User: My target is the Mth938 domain-containing protein: MDKVSPKILSVSWGHLEVDGLGTGKDFRLFPGGGRAWDWSETGTRHKPGIQPADVEELISHGATTVVLSQGMDMKLHVDQATLKFLQNRGITTHVAETRQAVTIYNTLAENTPVGGLFHSTC

The starting design is a 90-residue minibinder: SKLKNLRKELEKLVKKMKKSKNGDEDYKYFKEMAKAIGLDPSEDYADAYDNAAYEDVSTKKKFGKIMSNEELVDAFEKIMLKNMGKYLLQ

The predicted pose of the binder on its target:
């Protein structure tokens, strides 16, 4: 309850602006904060997509709901292992195109410990 | 040759991308060029586009500074020619 997930202030191709965190292409956001999402940390690629390792930090910061963006051209997949990983932990998961994902996330951030992975290009 | 035409079109694309903050139009043009030379801009191209057009922390040393137009054109051309061989073998 005490930790608030930061709001995404704007989204456009290659550009996310996050309240209190500045701008960037990719972000991981969670209750109480966020940081640039560096795909090389976990080896993520567009296919097979978002991996369980990509969402672990969101959960460790208290996210009970996770929003996974698929990119603005829908090229970023979510690995089936990631969906299973989240389901096994009782984490409610939303998967959507990035602009829609931002809308879902911002609505949830008002009163929910929400985490998310945001990719503002393909 | 088709190689000369490809590089000339890539130079135009890179100049547009460096001047514009509306990258989805630039990405659409990139996809149209790939289709015109027989390449399908798949998920492999999404990785390639991100690495060539935007700073990629996994190659931070190479892309940790602003790439010149020529460097970007070279990177895109290399990626497109590599994938032309893939399509020709199918």
């Amino acid at each position: 309850m005490d930790k608030v997930s930061p709001k995404i202030l704007s989204v456009s191709w290659g550009h996310l602006e996050v309240d209190g965190l500045g701008t960037g292409k990719d972000f991981r956001l969670f209750p109480g904060g966020g940081r640039a999402w560096d795909w090389s940390e976990t080896g993520t690629r567009h296919k097979p997509g978002i991996q369980p390792a990509d969402v672990e930090e969101l959960i460790s910061h208290g996210a009970t709901t996770v929003v996974l963006s698929q990119g603005m051209d829908m090229k970023l997949h979510v690995d089936q292992a990631t969906l299973k990983f989240l389901q096994n932990r009782g984490i409610t998961t939303h998967v959507a195109e990035t602009r829609q994902a931002v809308t879902i996330y911002n609505t949830l951030a008002e009163n929910t410990p929400v985490g998310g992975l945001f990719h503002s290009t393909c | 040759s088709k190689l000369k035409n490809l590089r000339k079109e890539l130079e135009k694309l890179v100049k547009k991308m460096k001047k514009s903050k509306n990258g989805d139009e630039d990405y659409k043009y990139f996809k149209e060029m790939a289709k015109a030379i027989g390449l399908d801009p798949s998920e492999d191209y999404a990785d390639a586009y991100d690495n060539a057009a935007y700073e990629d922390v996994s190659t931070k040393k190479k892309f940790g500074k602003i790439m010149s137009n020529e460097e970007l054109v070279d990177a895109f051309e290399k990626i497109m020619l590599k994938n032309m061989g893939k399509y020709l073998l199918q």

How does it sit on the target?

Expert: It has no reliable placement, so its contacts cannot be assigned. All structures and binding effects discussed here come from computation rather than measurement.

User: After the binder mutations E43→Y + V57→T, does binding go down?

Expert: No, predicted binding stays about level. A loop glutamate becomes aromatic and a valine in helix 3 becomes more polar, but the binder's placement remains uncertain. Neither mutation is kept.

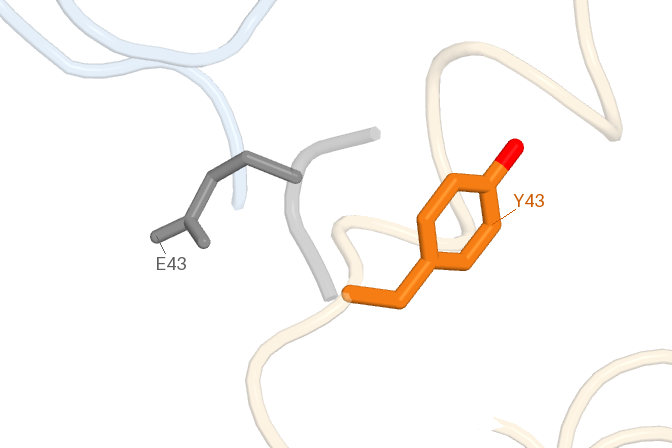
E43→Y, with the old binder laid onto the new pose and no target residue nearby; close-ups show old side chains in gray, new ones in orange and target residues in blue. These views use one predicted model apiece and draw its polar contacts as dashes; some don't hold up in repeat predictions, and the text doesn't count them.

User: What happens to affinity when Y27→F + E43→D is introduced?

Expert: Predicted affinity holds roughly steady. Position 27 in helix 2 loses its hydroxyl, and the loop acid is shortened. These conservative changes leave the pose unresolved and are set aside.

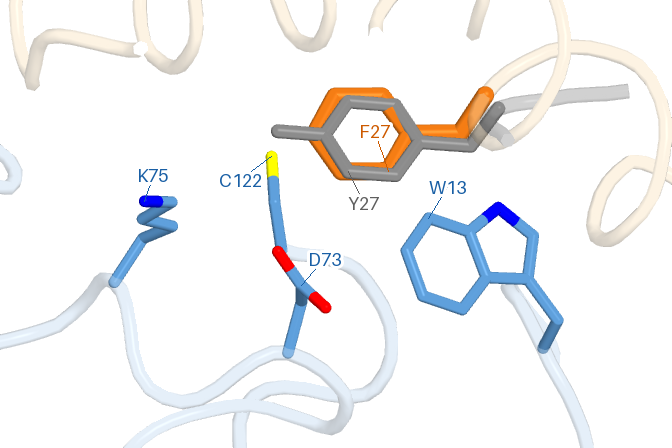
Y27→F with target W13, D73, K75 and C122.

User: How would binding shift if the binder took on D50→F + Y54→R?

Expert: It is predicted to weaken. Helix 3 trades an acid for an aromatic ring and a tyrosine for a positive charge. Without a dependable pose, contacts cannot explain the decline.

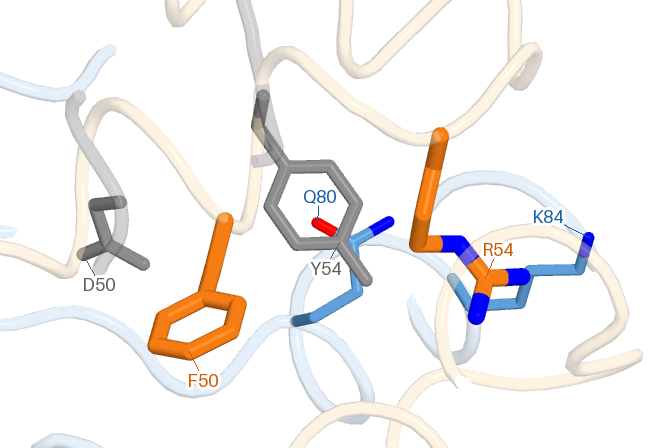
D50→F + Y54→R with target Q80 and K84, the old binder overlaid on the new pose.

User: Can you tell me how binding shifts, if at all, with the E11→D variant?

Expert: It doesn't shift appreciably in the prediction. This helix 1 side chain keeps its charge and loses one carbon, and the binder still has no clear site. The starting design stays.

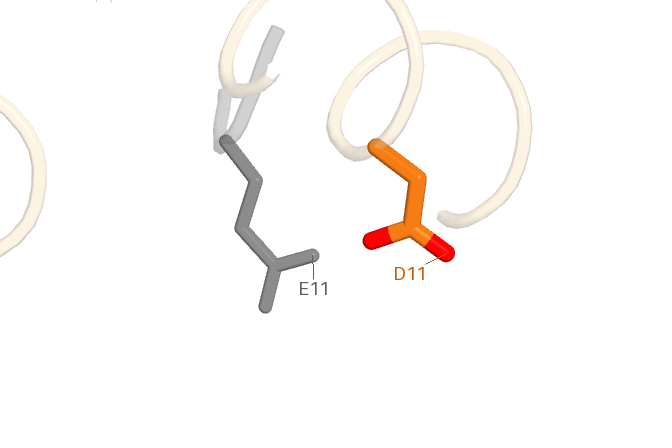
E11→D, the old binder overlaid on the new pose, with no target residue nearby.

User: Does binding go down after Y27→F + D50→P?

Expert: Yes, predicted binding goes down. Proline lacks the backbone hydrogen that helices use for bonding, so it may disturb helix 3. However, helix 2 changes too, and there is no trustworthy pose to consult.

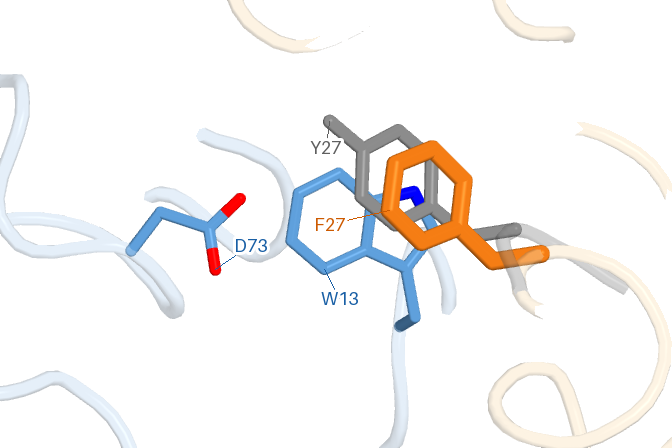
Y27→F with target W13 and D73, the old binder overlaid on the new pose.

User: What happens to affinity with A46→D + Y54→V?

Expert: Computed affinity falls. Helix 3 gains a charge in place of a methyl group and swaps a large ring for a short, branched side chain. The placement stays uncertain, and either mutation could be responsible.

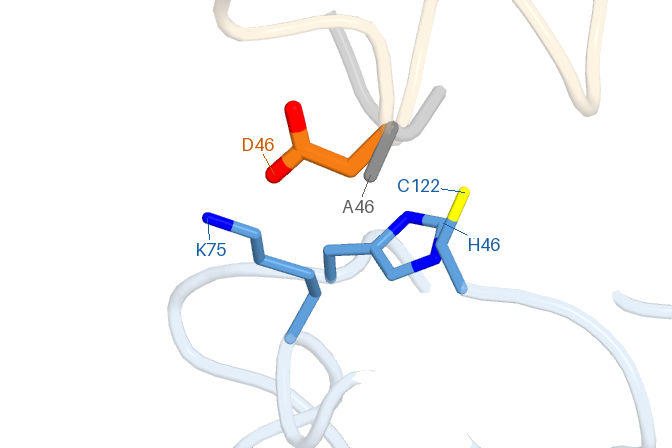
A46→D with target H46, K75 and C122.

User: How would binding shift with T59→I?

Expert: It is expected to stay about the same. Making this helix 3 position more hydrophobic does not settle the binder onto the target, and the mutation is dropped.

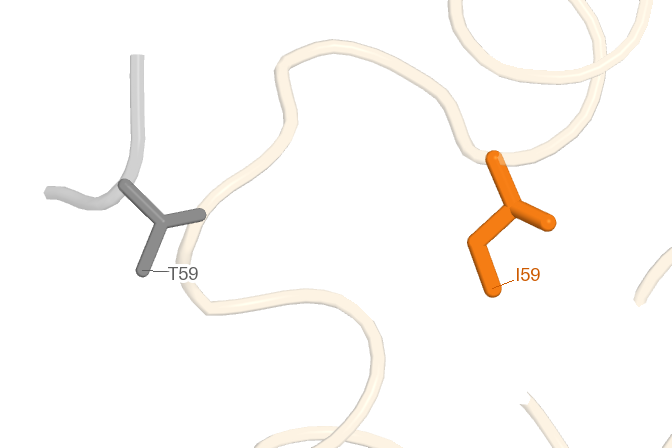
T59→I, the old binder overlaid on the new pose, with no target residue in range.

User: How does binding shift, if at all, with Y49→G?

Expert: It shifts downward in the prediction. Glycine removes the aromatic side chain and tends to loosen helices, so helix 3 may suffer, though no reliable contacts are available to support that inference.

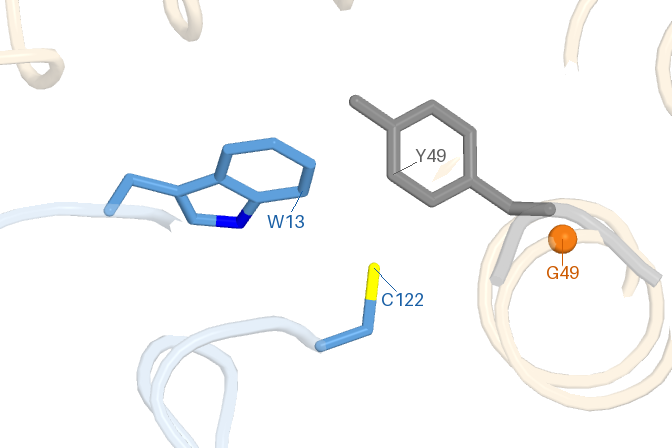
Y49→G with target W13 and C122.

User: After E43→Q + D50→K, does binding go down?

Expert: Yes, modelled binding goes down, again without a clear pose. The loop loses a charge and helix 3 has one reversed. Each replacement of binder D50 so far accompanies a decline, suggesting the aspartate matters, but none is made alone.

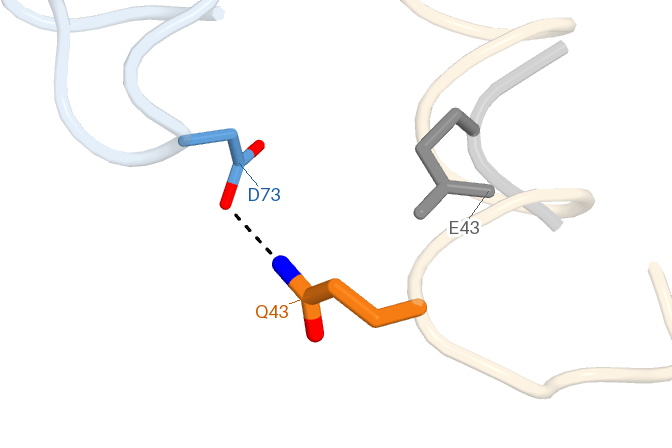
E43→Q with target D73, the old binder overlaid on the new pose.

User: What happens to affinity when P41→N + K60→A is introduced?

Expert: Predicted affinity rises sharply, and the binder now takes a well-defined pose. Its loop residue N41 hydrogen-bonds to target K75, while A60 in helix 3 makes no stable target contact. Asparagine offers polar groups and backbone freedom that proline lacks, which may help the loop fit, but the two mutations cannot be credited separately. Both carry forward in the best design so far.

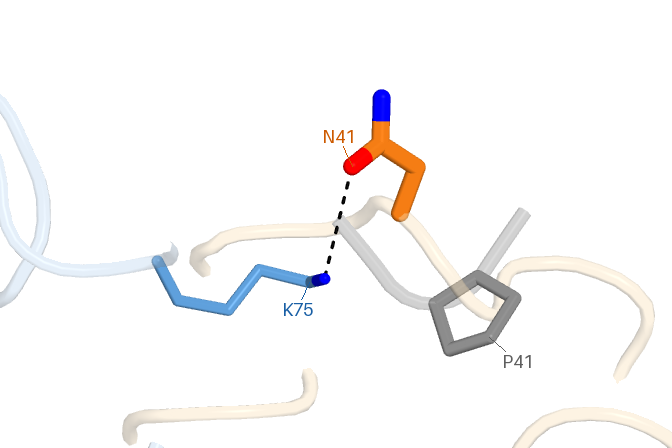
P41→N with target K75, the old binder overlaid on the new pose.

User: How would binding shift if that design took on F30→L?

Expert: It is predicted to weaken greatly. In helix 2, F30 rests against target W13, D73 and C122, and with leucine the pose becomes uncertain. Leucine is also hydrophobic, so the ring's size or flat shape is probably what counts.

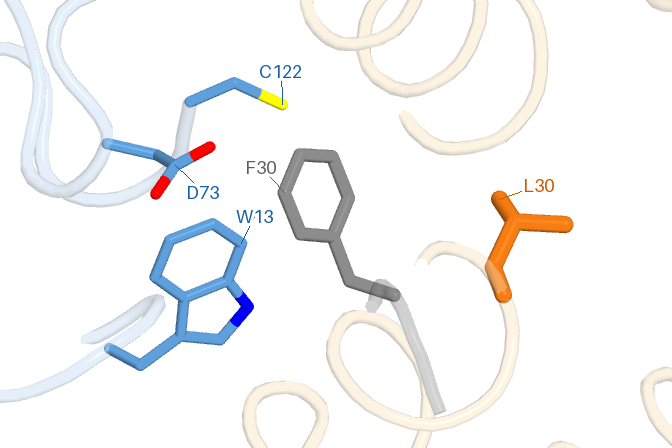
F30→L with target W13, D73 and C122, the variant overlaid on the earlier design's pose.

User: Can you tell me how binding responds to A46→I + Y54→F?

Expert: It shifts far downward in the prediction. Binder A46 nestles against target H46, K75 and C122, and binder Y54 lies against target K25 and T121. The variant has no dependable pose. Isoleucine may crowd a tight spot, or the tyrosine hydroxyl may be missed.

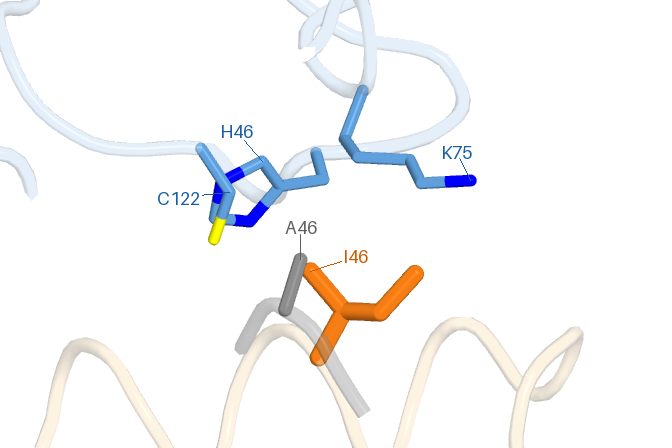
A46→I with target H46, K75 and C122.

User: Does binding go down after D47→N?

Expert: Yes, predicted binding drops steeply. Binder D47, in helix 3, forms a salt bridge with target R45 and hydrogen-bonds to target H46, including its backbone. Asparagine is similar in size but neutral, and the pose is no longer reliable, suggesting that the negative charge anchors this patch.

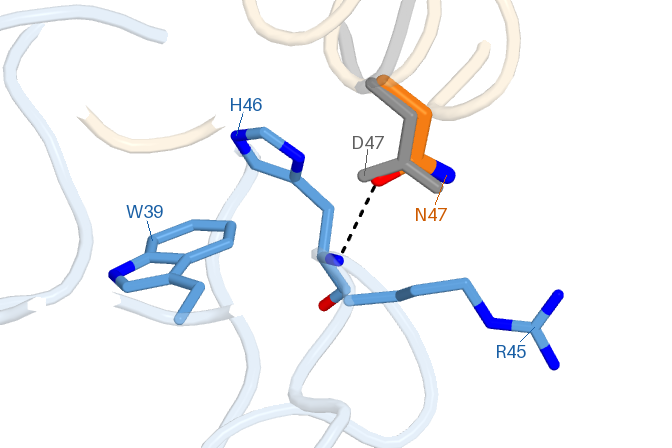
D47→N with target W39, R45 and H46.

User: What happens to affinity with Y54→A + K61→S?

Expert: Computed affinity falls. Position 54 loses its packing against target K25 and T121, and position 61, also in helix 3, loses a hydrogen bond to the backbone of target G14. Neither shorter side chain keeps a stable contact. As the binder moves, its F30 leaves target W13, D73 and C122, and its Y27 meets C122. Either mutation could drive the decline.

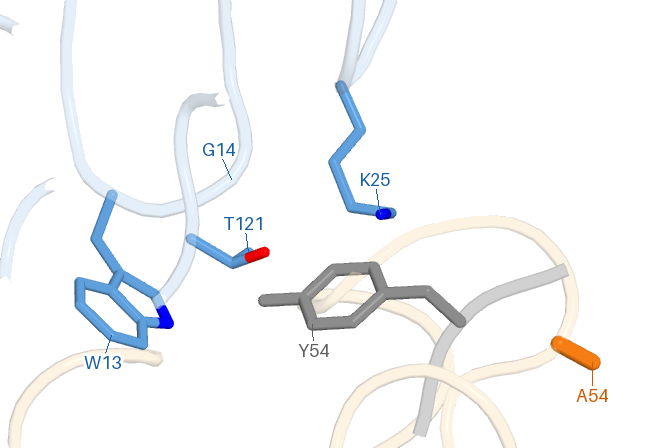
Y54→A with target W13, G14, K25 and T121.

User: How would binding shift if the binder took on D44→N?

Expert: It is expected to weaken. This loop residue's salt bridge with target R45 becomes a hydrogen bond. As at binder position 47, the arginine seems to prefer a charged partner to a neutral amide, though the cost here is smaller.

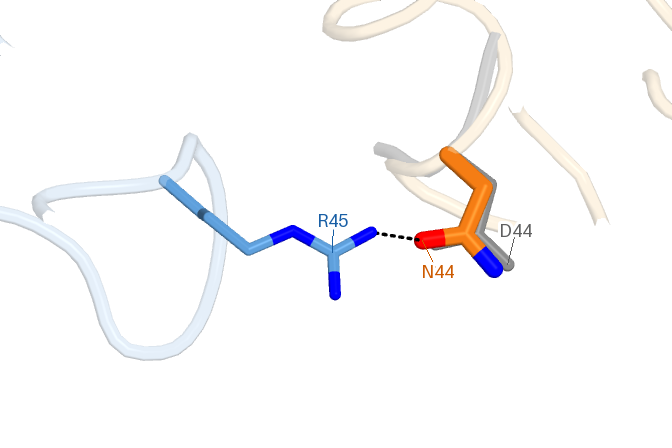
D44→N with target R45.

User: How does binding shift, if at all, with E43→L?

Expert: Predicted binding shifts strongly downward. Binder E43 lies against target H46, K47 and H77 and hydrogen-bonds to H77. Leucine cannot make that bond and instead touches target K47 and K75. The pose changes, bringing binder Y49 against target T121 and binder D50 against target H46, without making up the loss. Once the binder is seated here, this polar, basic patch appears to favor the acid.

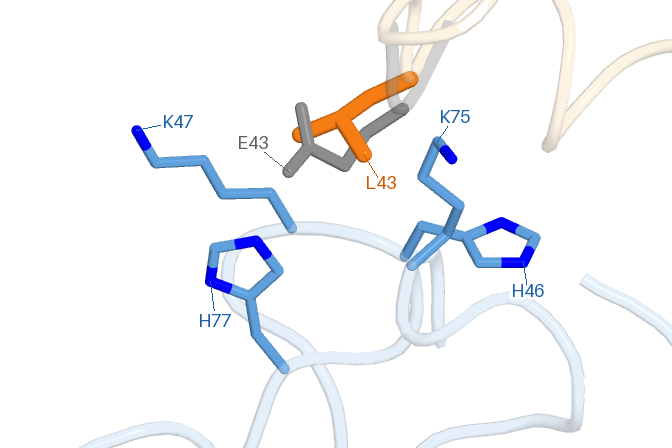
E43→L with target H46, K47, K75 and H77.

User: After F30→V, does binding go down?

Expert: Yes, modelled binding goes down a long way. The ring that meets target W13, D73 and C122 is gone, and so is any clear placement. Like leucine, valine seems unable to stand in for phenylalanine's broad surface.

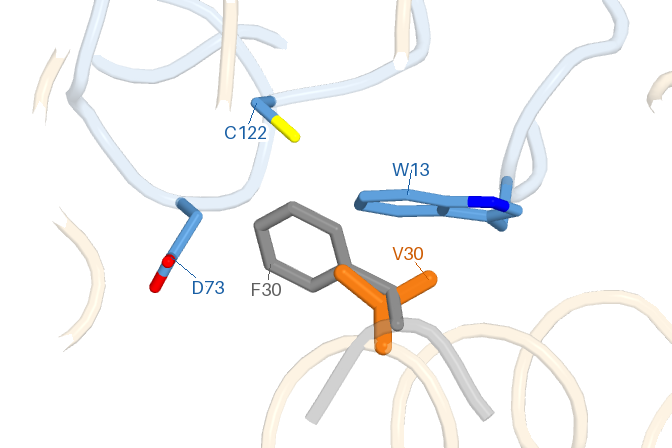
F30→V with target W13, D73 and C122.

User: What happens to affinity when T59→I + K61→L is introduced?

Expert: Predicted affinity falls sharply. Binder T59 only grazes target T23, while binder K61 bonds to the backbone of target G14. Neither replacement holds a contact, and the binder moves, pulling its F30 off its partners. Both variants that replace K61 fare worse, which casts suspicion on losing the lysine, but neither isolates it.

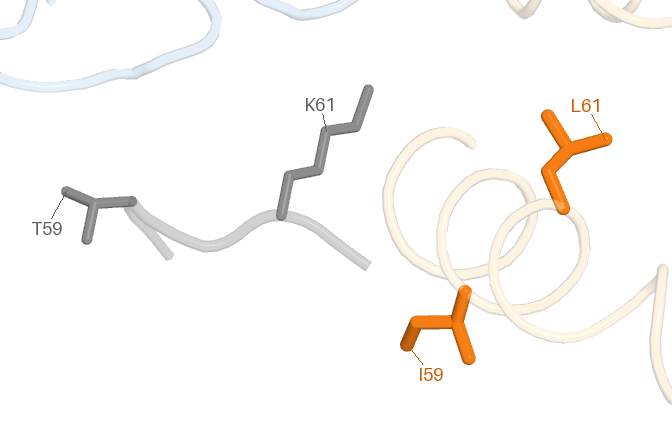
T59→I + K61→L, the old binder overlaid on the new pose, with no target residue nearby.

User: How would binding shift with D56→H?

Expert: It is predicted to strengthen greatly, and the mutation is kept. Neither side chain at this helix 3 position makes a lasting target contact, so the effect appears indirect. The binder repositions: its D24 in helix 2 now touches target S12, hydrogen-bonds to the backbone of target W13 and forms a salt bridge with target R99. Binder F30 gives up target W13, D73 and C122. The new polar contacts may account for the gain, but they don't explain why histidine prompts the move.

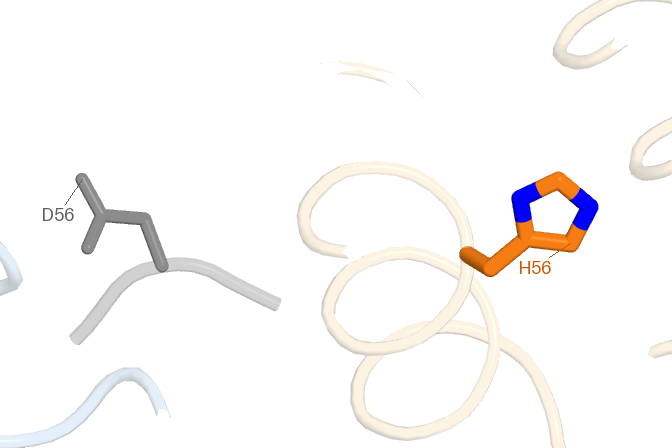
D56→H, the old binder overlaid on the new pose, with no target residue in range.

User: Which design is best overall?

Expert: The one carrying P41→N + D56→H + K60→A, which has a confidently modelled interface and far better predicted binding than the start. Its sequence is: SKLKNLRKELEKLVKKMKKSKNGDEDYKYFKEMAKAIGLDNSEDYADAYDNAAYEHVSTAKKFGKIMSNEELVDAFEKIMLKNMGKYLLQ

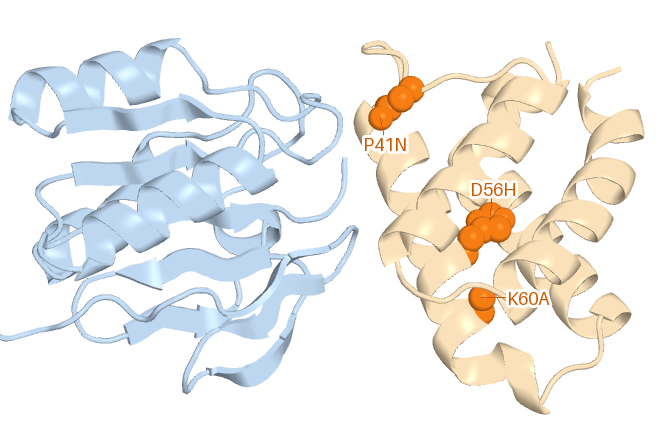
The final complex, with the target in pale blue, the binder in pale orange and side chains that differ from the start as orange spheres.

User: What does this target want from a binder?

Expert: The predictions favor acidic and polar side chains facing a site made mostly of loops. In the final pose, binder D24 pairs with target R99, and binder E43 pairs with target K75 while hydrogen-bonding to H77. Binder D47 lies against target R45 and bonds to H46, and binder D50 bonds to target H46, H119, T121 and the C122 backbone. Binder N41 bonds to target D73 and, through its own backbone, to K75.

They also favor aromatic and small nonpolar side chains around target W13 and C122. Binder Y27 touches both and hydrogen-bonds to target D73. Binder Y49 covers C122, while binder A53, Y54 and V57 gather around W13. The small binder A46 fits against target H46. Away from the contacts, histidine is favored over aspartate at binder position 56.

The clearest things to avoid in the binder are neutralizing D44 or D47, putting leucine at 43, putting glycine at 49, and replacing F30 with a smaller aliphatic residue. Those comparisons all precede the final pose, where F30 and D44 are not among the contact residues. Changes at binder A46, D50, Y54 and K61 also look unfavorable, though that evidence comes only from paired mutations.